# Tuning a minibinder against a HIT family protein

The binder covers a surface of a HIT family protein from Bacteroidia where helices, strands and loops meet. Hydrophobic side chains fill its middle, and charged ones line its edges. The binder, 67 residues long, lies against it mainly through its third and fourth helices. All structures and outcomes here come from computation, not experiment.

Target: MNHDCPFCSPLIEDHVFMETTEMLAVYNISPILPGHSMVIPRRHVESVNDLSENELDQLFRFARIVTKQLITFFKAEGFDWSLQESEAAGQSISHVHLHIIPRKAGDLEQPGDWHSRLQESKKELIDNPLRRKLSKKEISEIVSSLKTFIA

Starting design: QKSLEELFEKLKEAKNDPEAREEFIELLEEIEKDPNRFWQLLVYVQKENSELYAFLIKLIFEIFASR

Predicted starting complex, target first:
Amino acid sequence: MNHDCPFCSPLIEDHVFMETTEMLAVYNISPILPGHSMVIPRRHVESVNDLSENELDQLFRFARIVTKQLITFFKAEGFDWSLQESEAAGQSISHVHLHIIPRKAGDLEQPGDWHSRLQESKKELIDNPLRRKLSKKEISEIVSSLKTFIA
Amino acid sequence: QKSLEELFEKLKEAKNDPEAREEFIELLEEIEKDPNRFWQLLVYVQKENSELYAFLIKLIFEIFASR
Repeated sequence: MNHDCPFCSPLIEDHVFMETTEMLAVYNISPILPGHSMVIPRRHVESVNDLSENELDQLFRFARIVTKQLITFFKAEGFDWSLQESEAAGQSISHVHLHIIPRKAGDLEQPGDWHSRLQESKKELIDNPLRRKLSKKEISEIVSSLKTFIA
Repeated sequence: QKSLEELFEKLKEAKNDPEAREEFIELLEEIEKDPNRFWQLLVYVQKENSELYAFLIKLIFEIFASR
């Protein structure tokens, strides 16, 4: 277990609303649209190329199931999946994670605007009132509701 | 049809008053039948107040669980 990785911290369990033996679905602490979540492997893996064949299959199969639940709950029409690897692609946490962003027509000015929103949500800005992070209590309430809905 | 601002104020009242909460749940059940308006409410509340957003998610779950 990598103690410096936030996705490996025991505290990540407070964000988990769905899981398998190998994968976690976690609600994003700085969601750009309703339902913005992530699927992450439990094992600390920094590159998609280092996933086992089983883990690679499970990542996308699980993501599809999680995405269907999020679309149903939030009454979305579609989704974006985004896996960004390395700093060159905008990855801020060195642990494989697949973003799931539920979408609805007209939710953003242009359909592609989610990308810049996602990049802005990742910036560490000291004393920036425009950065919107869910509190521990708020994410716990959202996660509890999603867990029970899915179960 | 109530505006998003009006719904937001009623949601705020619902957090602190059980009778207002019951009234809001009835409104939310009607809004839920219109996915566009339902989504607009979610986006509006998430942008305006994260605490009320978490509360709204709880109420939505309660409606779904009652079926």

Each trial changes the working design, the best so far, and is compared with it.

## Trial 1

With binder Leu42 to Ile, Ser50 to Thr, Glu51 to Lys and Ile57 to Leu, predicted binding suffers badly. Leu42 and Ile57 originally share the target's Phe74, while Ser50 and the backbone of Glu51 hydrogen-bond to its Glu138. The variant cannot be placed reliably, so no single change can be blamed.

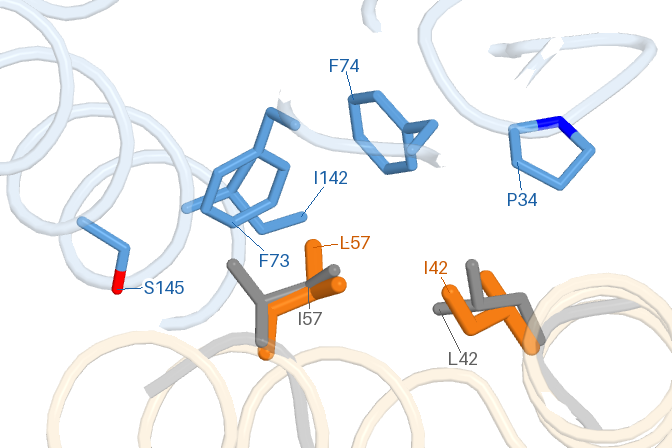
Ile57 to Leu and Leu42 to Ile near target Pro34, Phe73, Phe74 and Ile142, with old side chains gray, new ones orange and target residues blue. Dashes in these pictures mark polar contacts in a single prediction; a bond that most other predictions lack is treated as absent in the text.

## Trial 2

For the binder carrying Glu32 to Arg, Trp39 to Ile, Phe61 to Ser and Phe64 to Glu, the modelled association is strongly disfavored. No clear binding position emerges. Arginine would repel the target's Lys75, Glu32's salt-bridge partner, and aromatic rings disappear from beside its Pro34, Phe73 and Phe74. Either could matter.

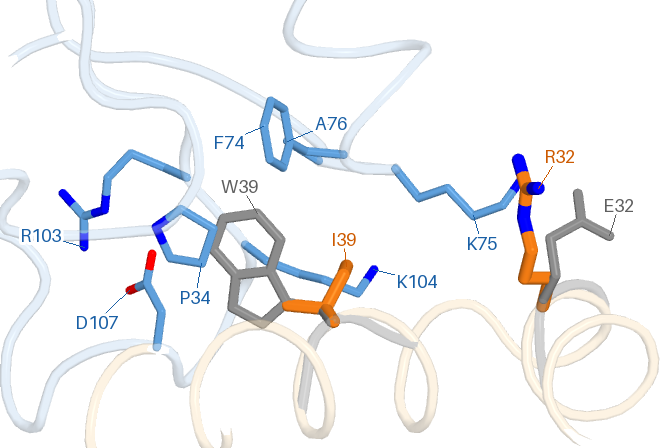
Trp39 to Ile and Glu32 to Arg, overlaid on the earlier pose, near target Pro34, Phe74 and Lys75.

## Trial 3

Changing Glu32 to Met, Asn36 to Asp, Leu42 to Gln and Gln46 to Ser is predicted to make binding far worse. The variant's placement is uncertain, but methionine cannot keep the salt bridge to target Lys75, and glutamine is a polar substitute for a leucine resting on target Pro34 and Phe74.

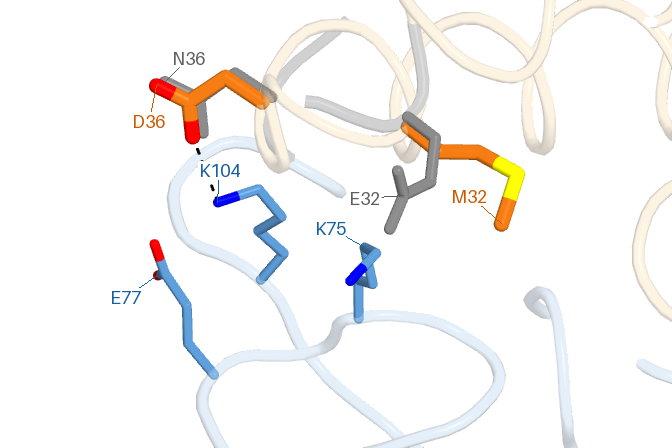
Asn36 to Asp and Glu32 to Met near target Lys75, Glu77 and Lys104.

## Trial 4

Gln46 to Asp with Phe64 to Gln appears highly detrimental to predicted binding. Gln46 normally lies along the target's Pro31, Leu33 and Pro34, and Phe64 against its Phe73, Lys75 and Phe149. The new side chains probably suit these largely nonpolar spots poorly, though no dependable structure confirms it.

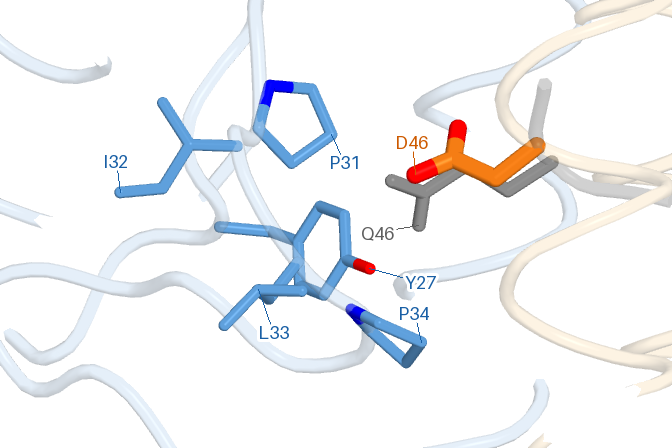
Gln46 to Asp near target Pro31, Leu33 and Pro34.

## Trial 5

With Phe38 to Tyr, Gln46 to Asn, Glu51 to Asp and Ile57 to Ala installed, the design is expected to be a much inferior binder. Its position is unresolved. Phe38, which touches target Phe74 and Lys75, gains a hydroxyl, and the other side chains shorten, perhaps leaving gaps.

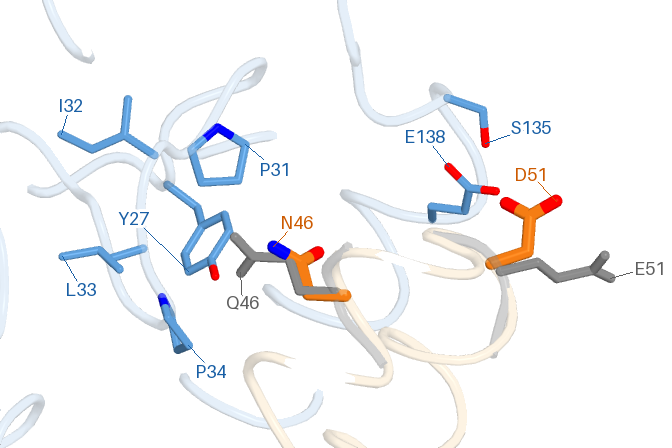
Gln46 to Asn and Glu51 to Asp, overlaid on the earlier pose, near target Leu33, Pro34 and Glu138.

## Trial 6

In the variant with Asn36 to Ser, Phe38 to Tyr, Ile60 to Val and Phe64 to Met, the computed hold on the target is far weaker. Asn36 ordinarily hydrogen-bonds to target Lys104, and the other positions cover target Phe73 and Phe74. Without a trustworthy model of the complex, the cause stays open.

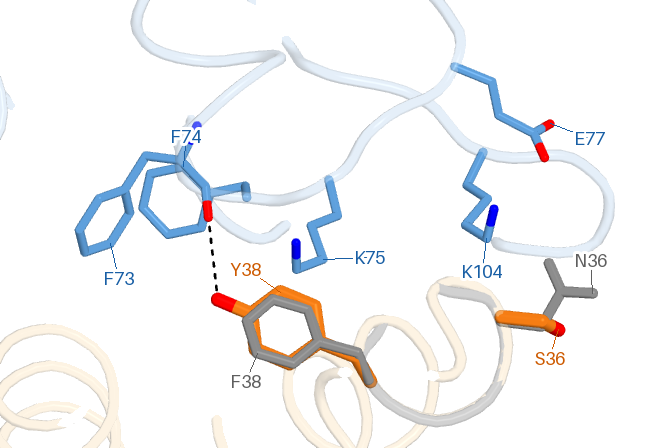
Phe38 to Tyr and Asn36 to Ser near target Phe74, Lys75 and Lys104.

## Trial 7

On changing Gln46 to Ser and Ala54 to Phe, predicted binding falls sharply. No convincing complex results. Ala54 sits against the target's Glu138 and Ile142, where a ring may not fit, and serine may be too short to reach the loop around target Pro34.

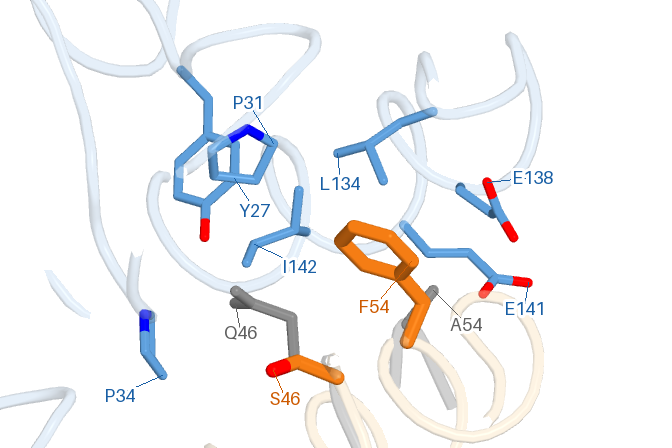
Ala54 to Phe and Gln46 to Ser near target Pro34, Glu138 and Ile142.

## Trial 8

For the binder carrying Asn36 to Asp and Ile57 to Val, the modelled association is favored over the working design. Asp36 turns a hydrogen bond with target Lys104 into a salt bridge, which plausibly outweighs having the like-charged target Glu77 nearby. Val57 keeps target Phe73 and Ile142 but leaves Phe74. Asp36 also appeared in trial 3, so it guarantees nothing by itself. Both changes join the working design.

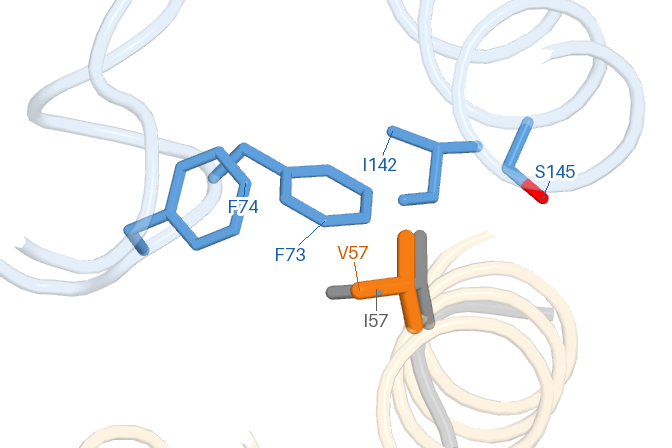
Ile57 to Val near target Phe73, Phe74 and Ile142.

## Trial 9

Glu32 to Tyr with Glu51 to Asp gives far worse predicted binding than the working design. Tyr32 touches target Lys75 and makes a backbone hydrogen bond to it, but the salt bridge is gone. Asp51 keeps its backbone bond to target Glu138 while bringing a negative charge close to it. Both electrostatic shifts probably hurt, and the binder's Trp39, Gln46 and Phe61 also lose some packing.

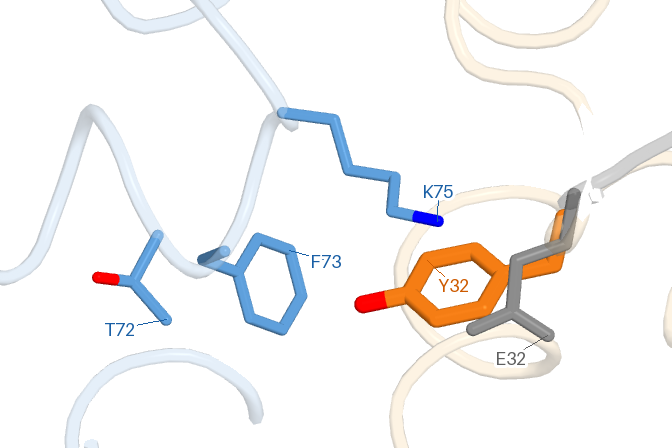
Glu32 to Tyr near target Phe73 and Lys75.

## Trial 10

Gln46 to Ser with Val57 to Ile appears very harmful to predicted binding. Gln46 now lies on the target's Pro31 to Pro34 loop and hydrogen-bonds to the Pro31 backbone, whereas serine makes no lasting contact. Ile57 regains target Phe74, but binder Phe61 leaves target Phe73. Since isoleucine is the starting residue, serine is the likelier culprit.

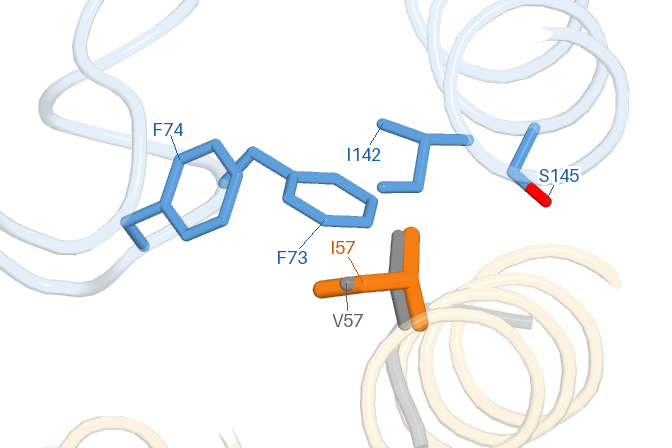
Val57 to Ile near target Phe73, Phe74 and Ile142.

## Trial 11

With Asp36 to Gln and Lys58 to Asn installed, the design is expected to bind much more poorly. Its placement is unreliable. Lys58 only grazes target Ser145, so suspicion falls on neutral Gln36, which cannot form a salt bridge with target Lys104.

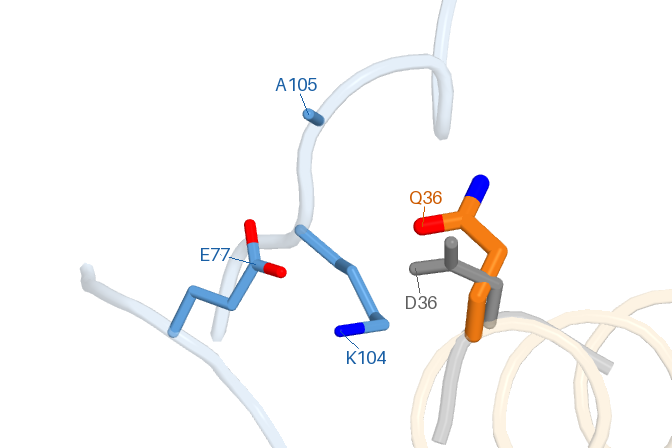
Asp36 to Gln near target Glu77 and Lys104.

## Trial 12

In the variant with Gln46 to Met, Glu51 to Lys, Tyr53 to Leu and Phe64 to Tyr, the computed hold is weaker. Met46 extends its packing to target Ile32 but gives up the bond to Pro31. Lys51 rests on target Glu138, and Tyr64 hydrogen-bonds to the target's Phe73 backbone. However, Leu53 loses the tyrosine's contacts with target Tyr27 and Ile142, and binder Ser50 lets go of Glu138. The losses seem to outweigh the gains.

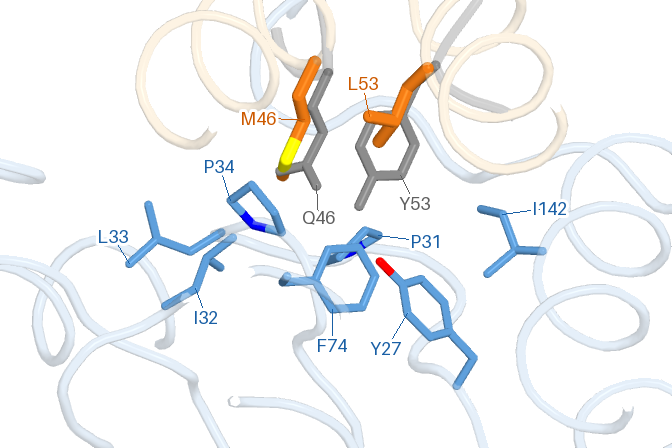
Gln46 to Met and Tyr53 to Leu near target Tyr27, Pro31, Pro34 and Ile142.

## Trial 13

With Trp39 to Asp and Tyr53 to Leu, predicted binding suffers severely, and the binder has no well-defined position. Trp39 spans the target's Pro34, Phe74, Ala76, Pro102 to Lys104, and Asp107. A small, charged aspartate is unlikely to replace that broad ring, although Leu53 may share the blame.

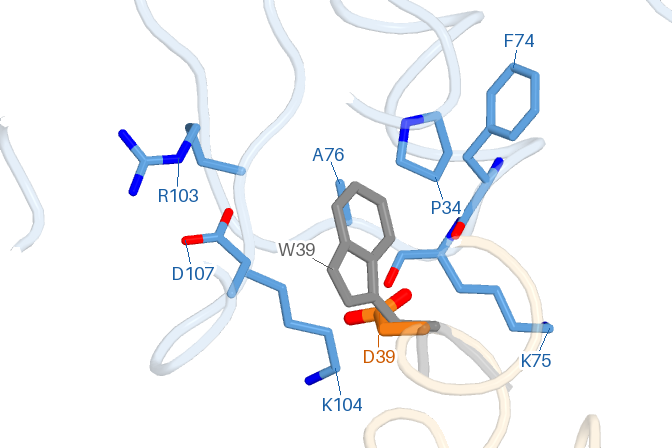
Trp39 to Asp, overlaid on the earlier pose, near target Pro34, Phe74, Lys104 and Asp107.

## Trial 14

For the binder carrying Glu23 to Ala, Pro35 to Gly, Gln40 to Asn and Val43 to Gln, the modelled association is more favorable. Val43 touches only target Pro34; the longer Gln43 also reaches Leu33 and Asp107, hydrogen-bonding to the latter's backbone. That is the likeliest source of the gain, since positions 23, 35 and 40 hardly meet the target. Binder Asp36 loses its packing on target Lys104. All four changes are kept.

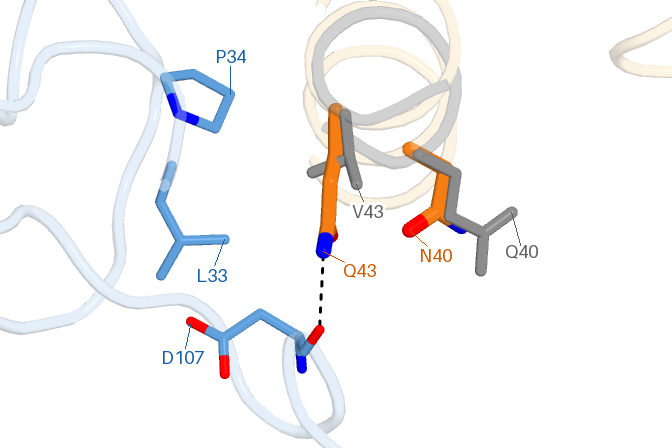
Val43 to Gln and Gln40 to Asn, with target Leu33, Pro34 and Asp107.

## Trial 15

Against the working design, Glu32 to His with Ser50 to Asp is predicted to bind far worse. His32, like Tyr32, stays on target Lys75 without a salt bridge. Ser50 here hydrogen-bonds to target Arg132 and Glu138; aspartate pairs with the arginine but puts its charge beside the glutamate. That repulsion and the lost Lys75 pairing may together explain the drop.

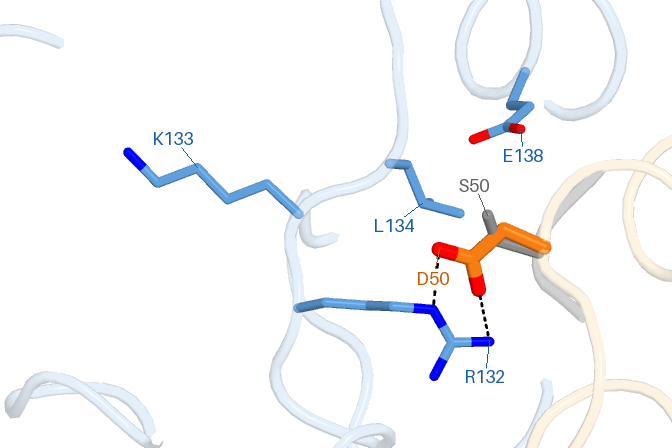
Ser50 to Asp near target Arg132, Leu134 and Glu138.

## Trial 16

Tyr53 to Phe with Phe61 to Ala appears beneficial to predicted binding. Phe53 drops the hydrogen bond to target Tyr27 but, unlike leucine, stays on Pro34 and Ile142. Ala61 keeps target Phe73 and Ser145 while releasing Thr148 and Phe149. Binder Ala54 and Lys58 now reach target Glu141, the lysine through a salt bridge, so the smaller side chain may let the fourth helix settle differently. Both changes are kept.

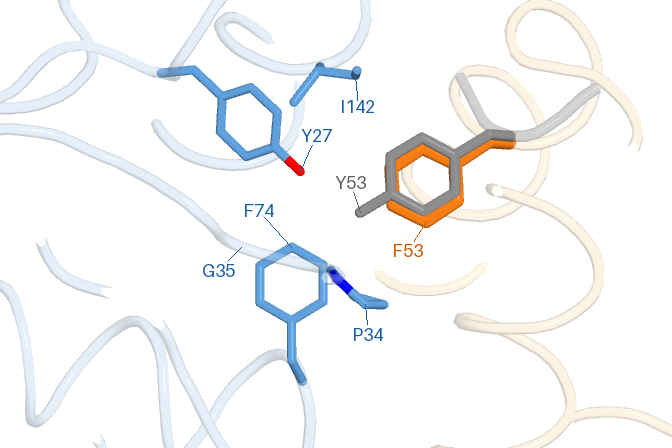
Tyr53 to Phe near target Tyr27, Pro34 and Ile142.

## What this target wants

The best design combines the changes from trials 8, 14 and 16. Its interface is confidently modelled, and its predicted binding is far better than the starting design's.

Final design: QKSLEELFEKLKEAKNDPEAREAFIELLEEIEKDGDRFWNLLQYVQKENSELFAFLVKLIAEIFASR

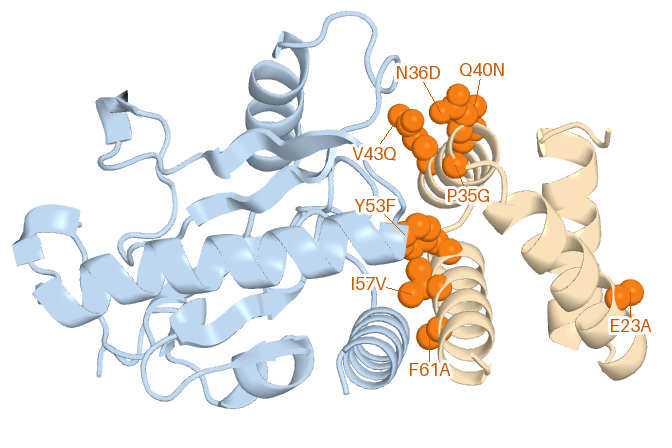
The final complex, with the target pale blue, the binder pale orange and side chains that differ from the start as orange spheres.

Because changes always came in groups, preferences at single positions are inferences. The predictions favor a hydrophobic center, with binder Phe38, Trp39 and Leu42 over target Pro34 and Phe74, and Val57, Ile60 and Phe64 around target Phe73. Position 53 seems to want an aromatic ring but not its hydroxyl, while alanine suffices at 54 and 61.

At the edges, they favor complementary charges: binder Glu32 with target Lys75, Asp36 with Lys104, and Lys58 with Glu141. Glutamines at 43 and 46 offer the length to reach the target's loops, and Ser50 and the backbone of Glu51 hold target Glu138.

The predictions argue against replacing Trp39, shortening Gln46, removing the negative charge at 32 or 36, and placing aspartate at 50 or 51, beside the target's Glu138.